Mutations in a minibinder against a plant importin domain protein

The target was an importin N-terminal domain-containing protein from Euphyllophyta, possibly a single domain of it.

Target sequence: MAFSSADLLAVCGLLEKALSQDESLRKPAESALTAGENNPGFCSLLLEIMASKDINVNSSARWLASVYLKNNINHCWRVRRDSPVTDEEKSYVRNKLLDLIREENSQIAVQLALVICKIARFDYPKEW

Starting binder sequence: QNRLERYERFEPFFQALLHLIRKFVRDNGILSSRDAKIFVIAFEEFLKEEEDDDDDDDDDDDEVRKILLKRFLRELDRFVV

Computed backbone of the complex, before any changes:
């Protein structure tokens, strides 16, 4: 799936604001992150942030990306007529997760394993 | 019965996770104690989250979760060096 560096930076910024104690920053960011699941490619973008090796992406943002990714899967992974997640994106995410299971950060590794479990709820054994 | 239906709901997740662990061991050669702990924590958290869809029968859910976790730990022991 294709997303730009600008898209990545924008969502990283939203995650940082969603971690803020300042309600005027936090609430709009949370709303934008929740609405983001309606955009094709959002699952892939959240996974890329989760898996980022960039030292400028803090672990709290990576962890929060996992929360929104799990919510996105719960809401949108089911085969439905209006789902924003395509079969192509599902295949990309599944393959990407298998590459990422060697994650060294233990907290992120647990979240990756949990994401795998959430997807398997829908896709095992027929699709995965 | 109600417990049987819950057990059947979780069996595909259990098998999927074992499949991924077998692939992990194939790629890396061993399952370290750290890796095993990560998978156990994630599996237990997953089981707890799936219980939120059910009623208030906590004793039955606890028992099914314990059985599945014991099975999972037994399977992991086969891979840990």
């Amino acid at each position: 799936m294709a997303f730009s560096s600008a898209d990545l930076l924008a969502v990283c910024g939203l995650l940082e604001k969603a971690l803020s104690q300042d309600e005027s920053l936090r609430k709009p960011a949370e709303s934008a992150l929740t609405a983001g699941e309606n955009n094709p490619g959002f699952c892939s973008l959240l996974l890329e942030i989760m898996a980022s090796k960039d030292i400028n992406v803090n672990s709290s943002a990576r962890w929060l990306a996992s929360v929104y990714l799990k919510n996105n899967i719960n809401h949108c992974w089911r085969v439905r007529r209006d789902s924003p997640v395509t079969d192509e994106e599902k295949s990309y995410v599944r393959n990407k997760l298998l590459d990422l299971i060697r994650e060294e950060n233990s907290q992120i590794a647990v979240q990756l394993a949990l994401v795998i479990c959430k997807i398997a709820r829908f896709d095992y054994p027929k699709e995965w | 019965q109600n417990r049987l239906e819950r057990y059947e709901r979780f069996e595909p997740f259990f098998q999927a996770l074992l499949h991924l662990i077998r692939k992990f061991v194939r790629d890396n050669g061993i399952l370290s104690s750290r890796d095993a702990k990560i998978f156990v924590i994630a599996f237990e958290e997953f089981l707890k989250e799936e219980e939120d869809d059910d009623d208030d029968d906590d004793d039955d859910d606890d028992e099914v979760r314990k059985i599945l976790l014991k099975r999972f730990l037994r399977e992991l022991d086969r891979f840990v060096v």

All structures were computer models, and every effect on binding was predicted from their interfaces rather than measured.

The first mutant carried p.Arg9Gln in helix 1 of the binder and was predicted to be harmless, with no real gain. Arg9 had made no steady contact with the target, and the neutral glutamine only grazed target Arg121, suggesting a peripheral position. The starting binder remained the parent sequence, the best design so far and the basis for the next mutant.

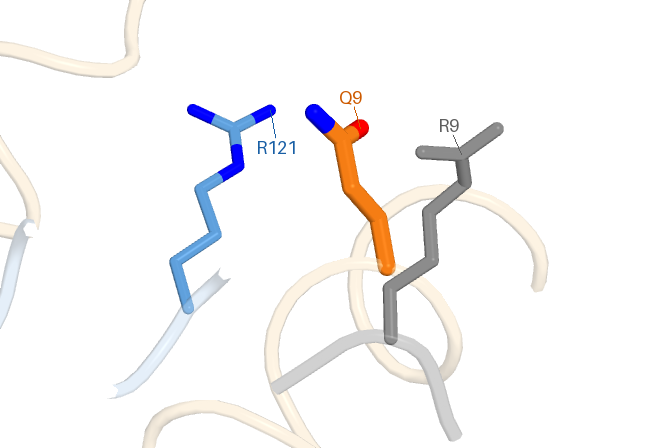
Binder p.Arg9Gln beside target Arg121, with the old side chain in gray, the new one in orange and target residues in blue. Throughout, dashed lines are the polar contacts of just the one model drawn; only those that persist from model to model count as bonds in the text.

The p.Ala16Tyr/p.Ala42Trp mutant was predicted to be very harmful. Ala16, in helix 1, had rested against target Tyr124, and Ala42, in helix 2, against target Ala113 and Leu114. With both methyl groups replaced by aromatic rings, the binder could not be placed reliably on the target. Crowding was a likely cause, though it could have arisen at either site. Neither mutation was kept.

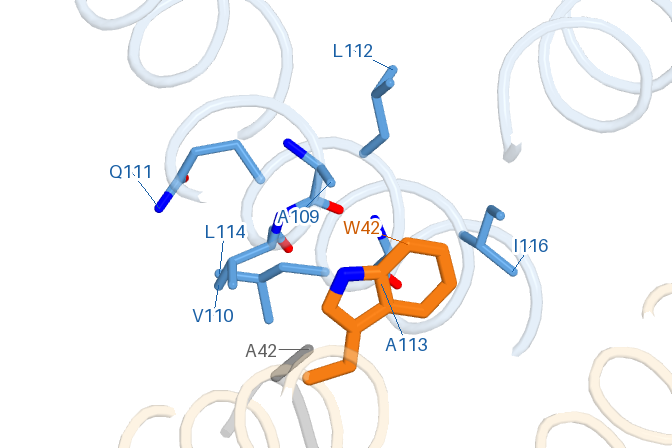
Binder p.Ala42Trp, laid onto the earlier design's pose, near target Val110, Ala113 and Leu114.

With p.Phe13Tyr/p.Gln15Leu, both in helix 1, the modelled interaction stayed about as strong. Phe13 had lain against target Ala120 and Arg121, and tyrosine retained the Arg121 contact. Leu15 leaned on target Tyr124 just as glutamine had. Neither the added hydroxyl nor the more hydrophobic side chain found a new partner, and the parent sequence stood.

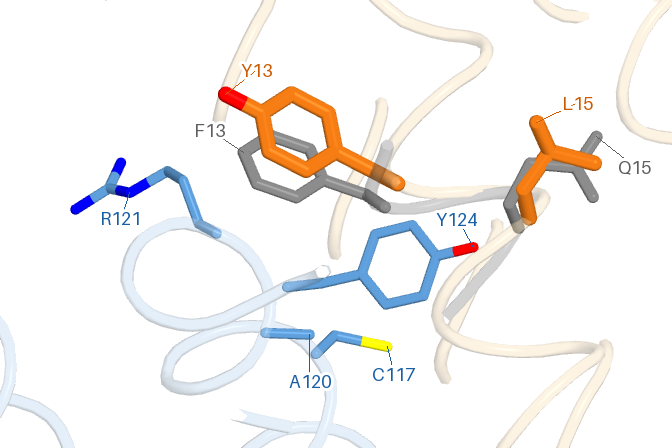
Binder p.Phe13Tyr/p.Gln15Leu with target Ala120, Arg121 and Tyr124.

The pair p.Gln15Ile/p.Phe39Tyr was expected to reduce affinity. Gln15 had touched target Tyr124, and Phe39, in helix 2, had met target Ala113, but the mutant's binding position was uncertain. A hydroxyl may have been awkward against that nonpolar surface, or the β-branched isoleucine may have suited helix 1 poorly. The pair was dropped.

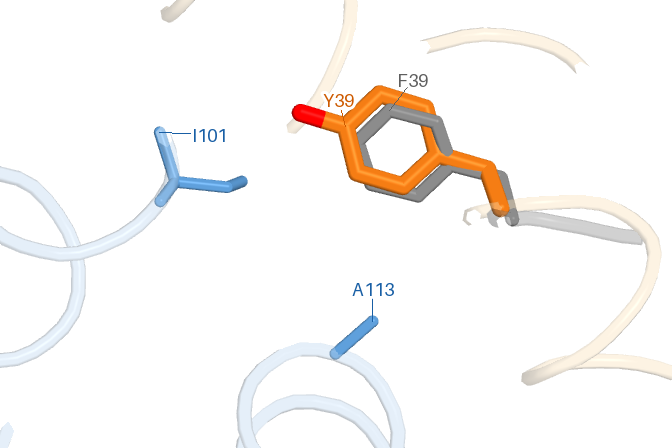
Binder p.Phe39Tyr near target Ile101 and Ala113.

Next came p.Phe13Asp/p.Glu50Asp, which was predicted to stabilize the complex. Asp13 traded the ring's contacts with target Ala120 and Arg121 for a salt bridge to Arg121. In helix 2, Glu50 had formed salt bridges with target Lys118 and Arg121, while the shorter Asp50 held only the latter. Binder Phe46 also gained contact with Arg121 and binder Ile38 with target Ser106, although binder Leu20 left target Ile116. Carboxylates from both helices plausibly suited the positive arginine, but their contributions could not be separated. This mutant became the parent sequence.

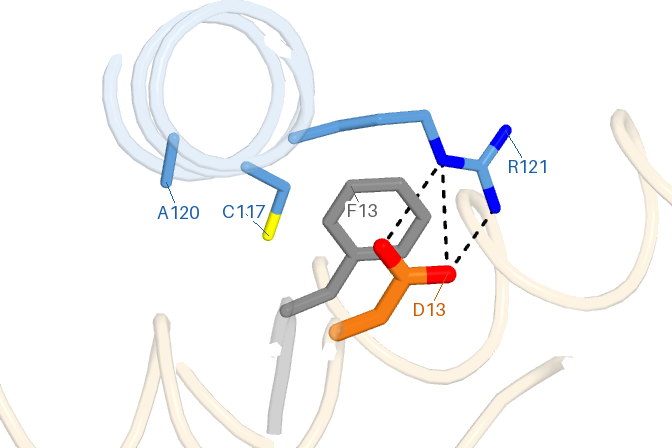
Binder p.Phe13Asp with target Cys117, Ala120 and Arg121.

For p.Ile38Lys/p.Phe39Val, the modelled interaction got much weaker. These helix 2 neighbors had covered a mostly nonpolar patch, Ile38 against target Ser106, Ala109 and Val110, and Phe39 against target Ile101 and Ala113. No dependable arrangement of the complex emerged. Placing a charge on that patch while shrinking the adjacent side chain probably spoiled the fit, and the mutant was discarded.

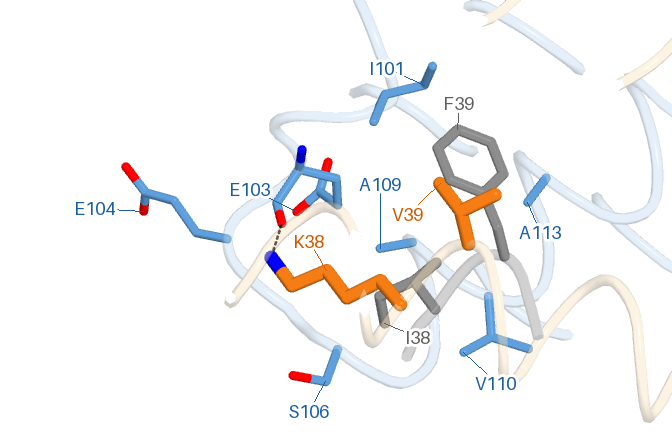
Binder p.Ile38Lys/p.Phe39Val with target Ile101, Ser106, Ala109, Val110 and Ala113.

The helix 2 mutations p.Ala42Ser/p.Glu45Gln were predicted to be harmful. Ala42 had sat against target Ala113 and Leu114, whereas serine only brushed target Ala113, Ile116 and Cys117. Gln45 kept the glutamate's contact with target Leu114. Binder Ile38 shifted from target Ser106 and Val110 toward Ile101, and binder Leu17 lost target Cys117. The serine hydroxyl may have fitted badly in this close, nonpolar space, though the lost charge at position 45 could also have mattered. Neither was retained.

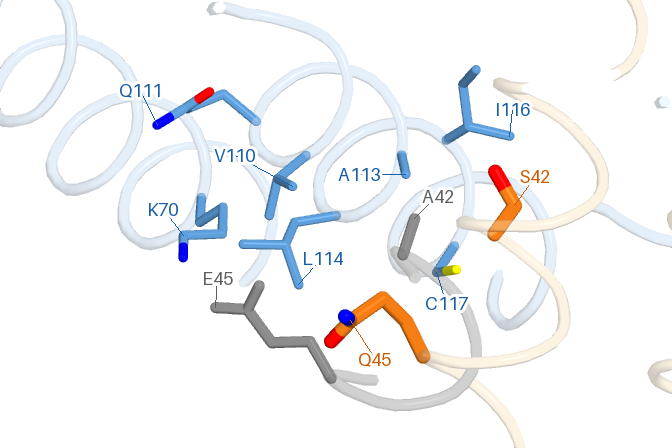
Binder p.Ala42Ser/p.Glu45Gln with target Ala113, Leu114, Ile116 and Cys117.

A large drop in affinity was expected from p.Phe39Asn/p.Phe46His. Phe39 had contacted target Ile101 and Ala113, and Phe46, further along helix 2, had spanned target Leu114, Cys117, Lys118 and Arg121. The models could not settle where the mutant bound. Both replacements were smaller and more polar, which presumably stripped away useful hydrophobic surface. The parent sequence was unchanged.

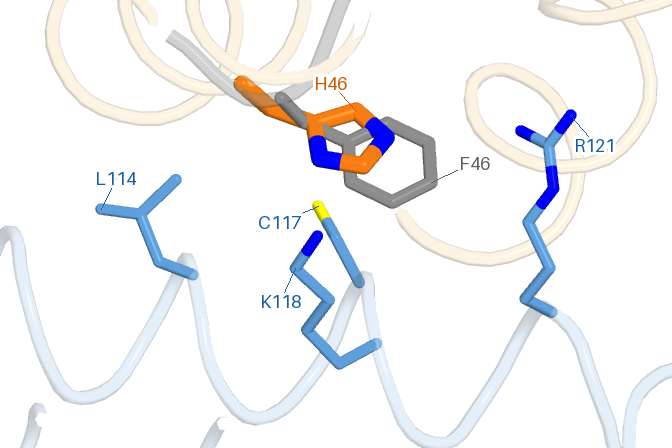
Binder p.Phe46His with target Leu114, Cys117, Lys118 and Arg121.

On its own, p.Ala42Leu was predicted to destabilize the complex severely. Alanine had fitted against target Ala113 and Leu114, but leucine left the binder without a trustworthy placement. Since leucine is hydrophobic and favors helices, size was the likely problem: helix 2 seemed to pass too close to the target here to admit it. Alanine was kept.

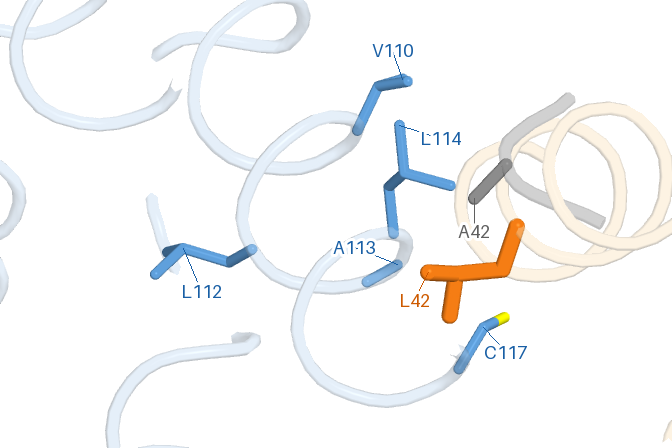
Binder p.Ala42Leu, laid onto the earlier design's pose, near target Val110, Ala113, Leu114 and Cys117.

The p.Phe43Ile/p.Glu45Asp mutant, also in helix 2, was predicted to be strongly harmful. Phe43 had only skimmed target Cys117, Glu45 had lain along target Leu114, and the mutant gave no well-defined complex. Those modest contacts did not explain so large an effect. Both new residues favor helices less than the old ones, which may have contributed. They were not carried forward.

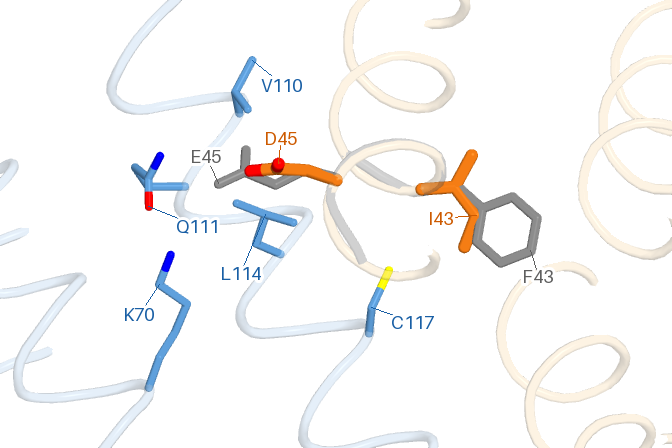
Binder p.Phe43Ile/p.Glu45Asp with target Gln111, Leu114 and Cys117.

Introducing p.His19Ser in helix 1 made the modelled interaction far weaker. His19 had rested against target Tyr124 and hydrogen-bonded to the backbone of target Trp128, both loop residues. With serine, the binder's position became uncertain. Serine can form hydrogen bonds, but it probably lacked the reach and the ring surface to replace the imidazole. Histidine stayed.

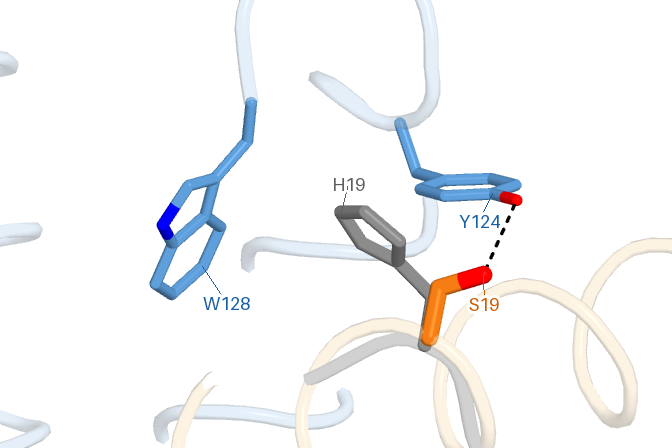
Binder p.His19Ser with target Tyr124 and Trp128.

The single mutation p.Ala42Gly was expected to enhance affinity. In place of the methyl group against target Ala113 and Leu114, glycine made light contact with target Val110, Ala113, Leu114 and Cys117. Binder Arg34 moved a backbone hydrogen bond from target Glu104 to Ile101, binder Ile38 reached target Ile101, and binder Glu49 reached target Leu114, while binder Phe39 lost target Ala113. Glycine usually costs helix stability, but here it apparently let helix 2 seat better, consistent with the poorer predictions for mutants carrying serine, leucine or tryptophan. It joined the parent sequence.

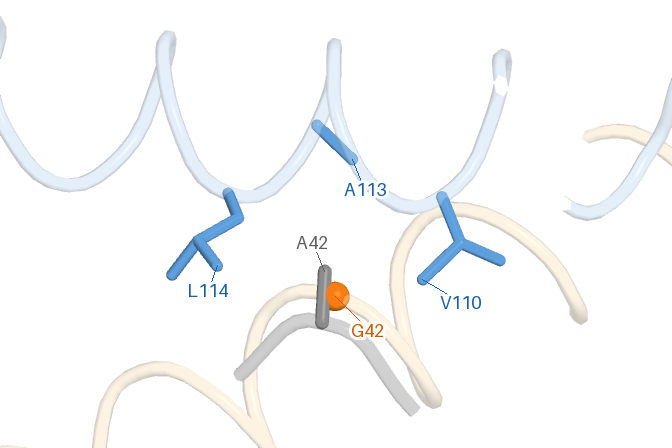
Binder p.Ala42Gly with target Val110, Ala113 and Leu114.

The pair p.Asp53Leu/p.Asp54Glu was predicted to be harmless and of no clear benefit. Position 53 lay at the end of helix 2 and position 54 in the following loop. Neither engaged the target steadily before or after, which probably explained why even losing a charge mattered little. The aspartates remained.

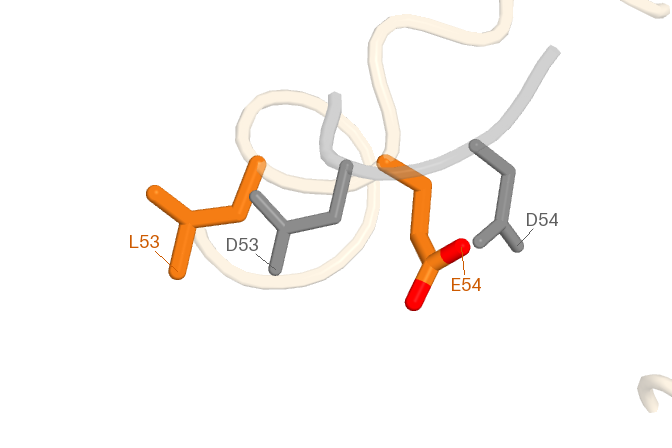
Binder p.Asp53Leu/p.Asp54Glu, with no target residue close enough to be drawn.

Little change in affinity was expected from p.Glu49Asp in helix 2. Glu49 had formed salt bridges with target Lys70 and Lys118 and touched Leu114, whereas the shorter aspartate only just reached the lysines. A negative charge nearby may have been enough, or these salt bridges may have contributed little. The parent sequence kept its glutamate.

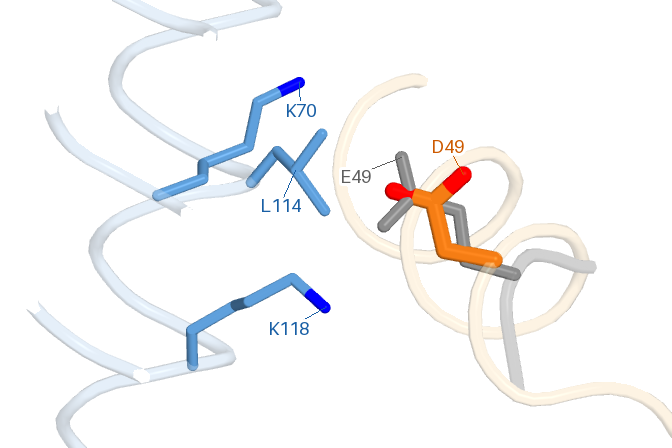
Binder p.Glu49Asp with target Lys70, Leu114 and Lys118.

In helix 1, p.Ile21Phe/p.Phe24Tyr was predicted to destabilize the complex. Position 21 had no steady target contact as either residue. Tyr24 preserved the ring's contact with target Ile101 and also lay against target Arg102, forming a hydrogen bond to it. These contacts did not account for the loss, though the larger Phe21 might have disturbed the binder's own packing. The mutant was set aside.

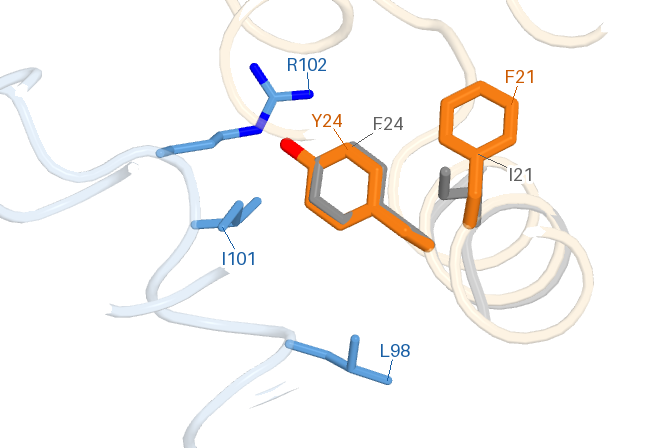
Binder p.Ile21Phe/p.Phe24Tyr with target Leu98, Ile101 and Arg102.

The modelled interaction got markedly weaker with p.Arg34Ser/p.Phe46Met in helix 2. Arg34 had hydrogen-bonded to the backbone of target Ile101 and Glu103, and the short serine made no lasting contact. Met46 still met target Cys117 and Arg121, with a backbone hydrogen bond to the latter, but lacked the ring's contacts with Leu114 and Lys118. Binder Glu49 also lost its salt bridge to target Lys70. Helix 2 seemed to have been loosened at both ends, and neither mutation was kept.

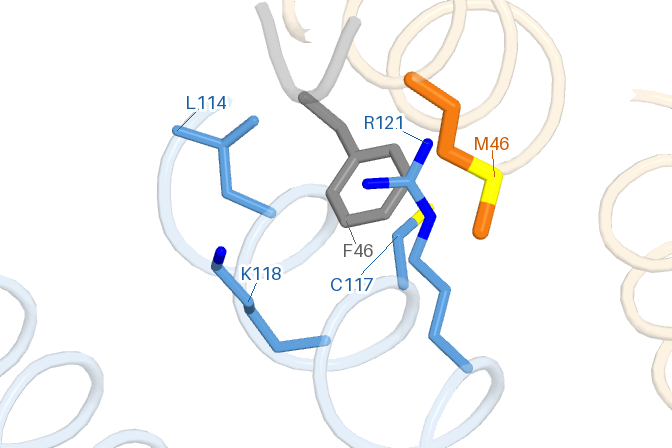
Binder p.Phe46Met with target Leu114, Cys117, Lys118 and Arg121.

By itself, p.Phe46Ala was predicted to be very harmful. The ring had covered target Leu114, Cys117, Lys118 and Arg121, while alanine scarcely reached Cys117. Helix 1 picked up contacts with target Arg121 and Tyr124, but binder Arg34 lost its hydrogen bonds to the target backbone. Alongside the histidine and methionine mutants, this suggested that a broad nonpolar ring at position 46 helped position the whole helix. Phe46 was retained.

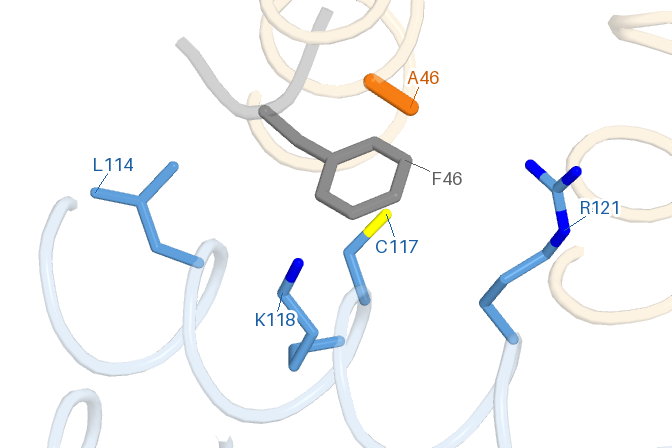
Binder p.Phe46Ala with target Leu114, Cys117, Lys118 and Arg121.

The p.Gln15Met/p.Asp35Tyr mutant was expected to reduce affinity sharply. Position 15 only brushed target Tyr124 as either residue. In helix 2, Asp35 had formed a salt bridge with target Arg102; tyrosine instead lay against target Ile101 and Arg102 and hydrogen-bonded to the Arg102 backbone. Binder Arg34 shifted its hydrogen bonding, and binder Ile38 lost target Ile101 and Ser106. Losing the charge pair and displacing these neighbors was a plausible cause, although Asp35 was not mutated alone. The parent sequence stood.

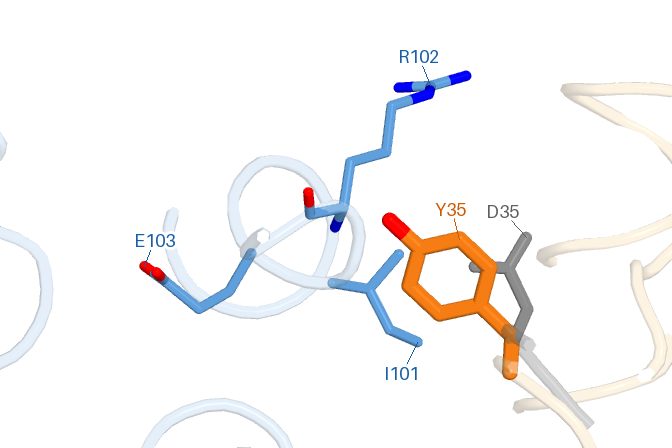
Binder p.Asp35Tyr with target Ile101, Arg102 and Glu103.

The helix 1 pair p.Phe10Tyr/p.Phe24Tyr was predicted to be helpful. Tyr10 grazed target Arg121, as phenylalanine had. Tyr24 extended the ring's contact from target Ile101 to Leu98, and binder Phe43 settled against target Cys117. Fuller coverage of this nonpolar surface may have helped. However, Tyr24 had also appeared with Phe21 in a mutant predicted to bind less well, so it could not be credited alone. Both tyrosines entered the parent sequence.

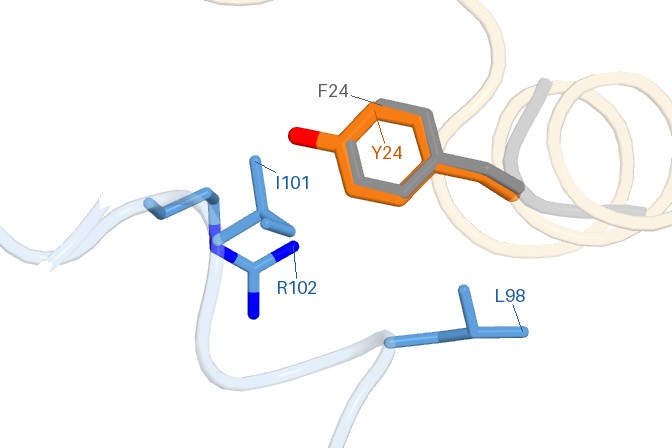
Binder p.Phe24Tyr with target Leu98, Ile101 and Arg102.

The best design overall carried p.Phe10Tyr/p.Phe13Asp/p.Phe24Tyr/p.Ala42Gly/p.Glu50Asp. It was predicted to bind far better than the starting binder, with a confidently modelled interface.

Final binder sequence: QNRLERYERYEPDFQALLHLIRKYVRDNGILSSRDAKIFVIGFEEFLKEDEDDDDDDDDDDDEVRKILLKRFLRELDRFVV

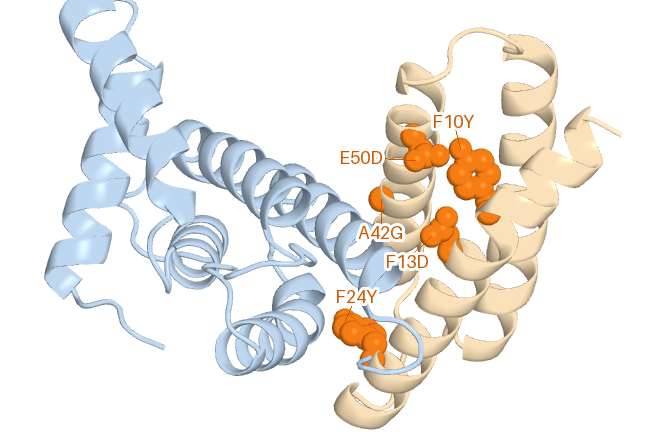
The final complex, with the target in pale blue, the binder in pale orange and the side chains that differ from the start as orange spheres.

The predictions favored a binder whose helix 2 lay close along the target helix running from Ala109 to Arg121. The clearest evidence came from single mutations: glycine at binder position 42, facing target Ala113 and Leu114; phenylalanine at 46, across target Leu114, Cys117, Lys118 and Arg121; and histidine at 19, against target Tyr124 and the Trp128 backbone. Hydrophobic binder residues surrounded these, with Ile38, Phe39 and Ile41 covering the patch around target Ile101 and Val110, and Leu17 and Phe43 meeting target Cys117. Binder Ala16, Leu20 and Tyr24 met target Tyr124, Trp128 and the Leu98 and Ile101 pair, respectively.

At the edges, the predictions favored complementary polar groups, on evidence drawn mostly from paired mutations. Binder Asp13 and Asp50 flanked target Arg121, either glutamate or aspartate served at 49 near target Lys70 and Lys118, and binder Arg34 reached the backbone of target Ile101 and Glu103. Aspartate at binder position 35, near target Arg102, also appeared worth keeping. Binder positions 9, 53 and 54 tolerated the changes tried. The things to avoid, by these predictions, were bulk at position 42, small side chains at 19 or 46 and, less certainly, added polarity at 38 or 39 and the loss of the charged residues at 34 and 35.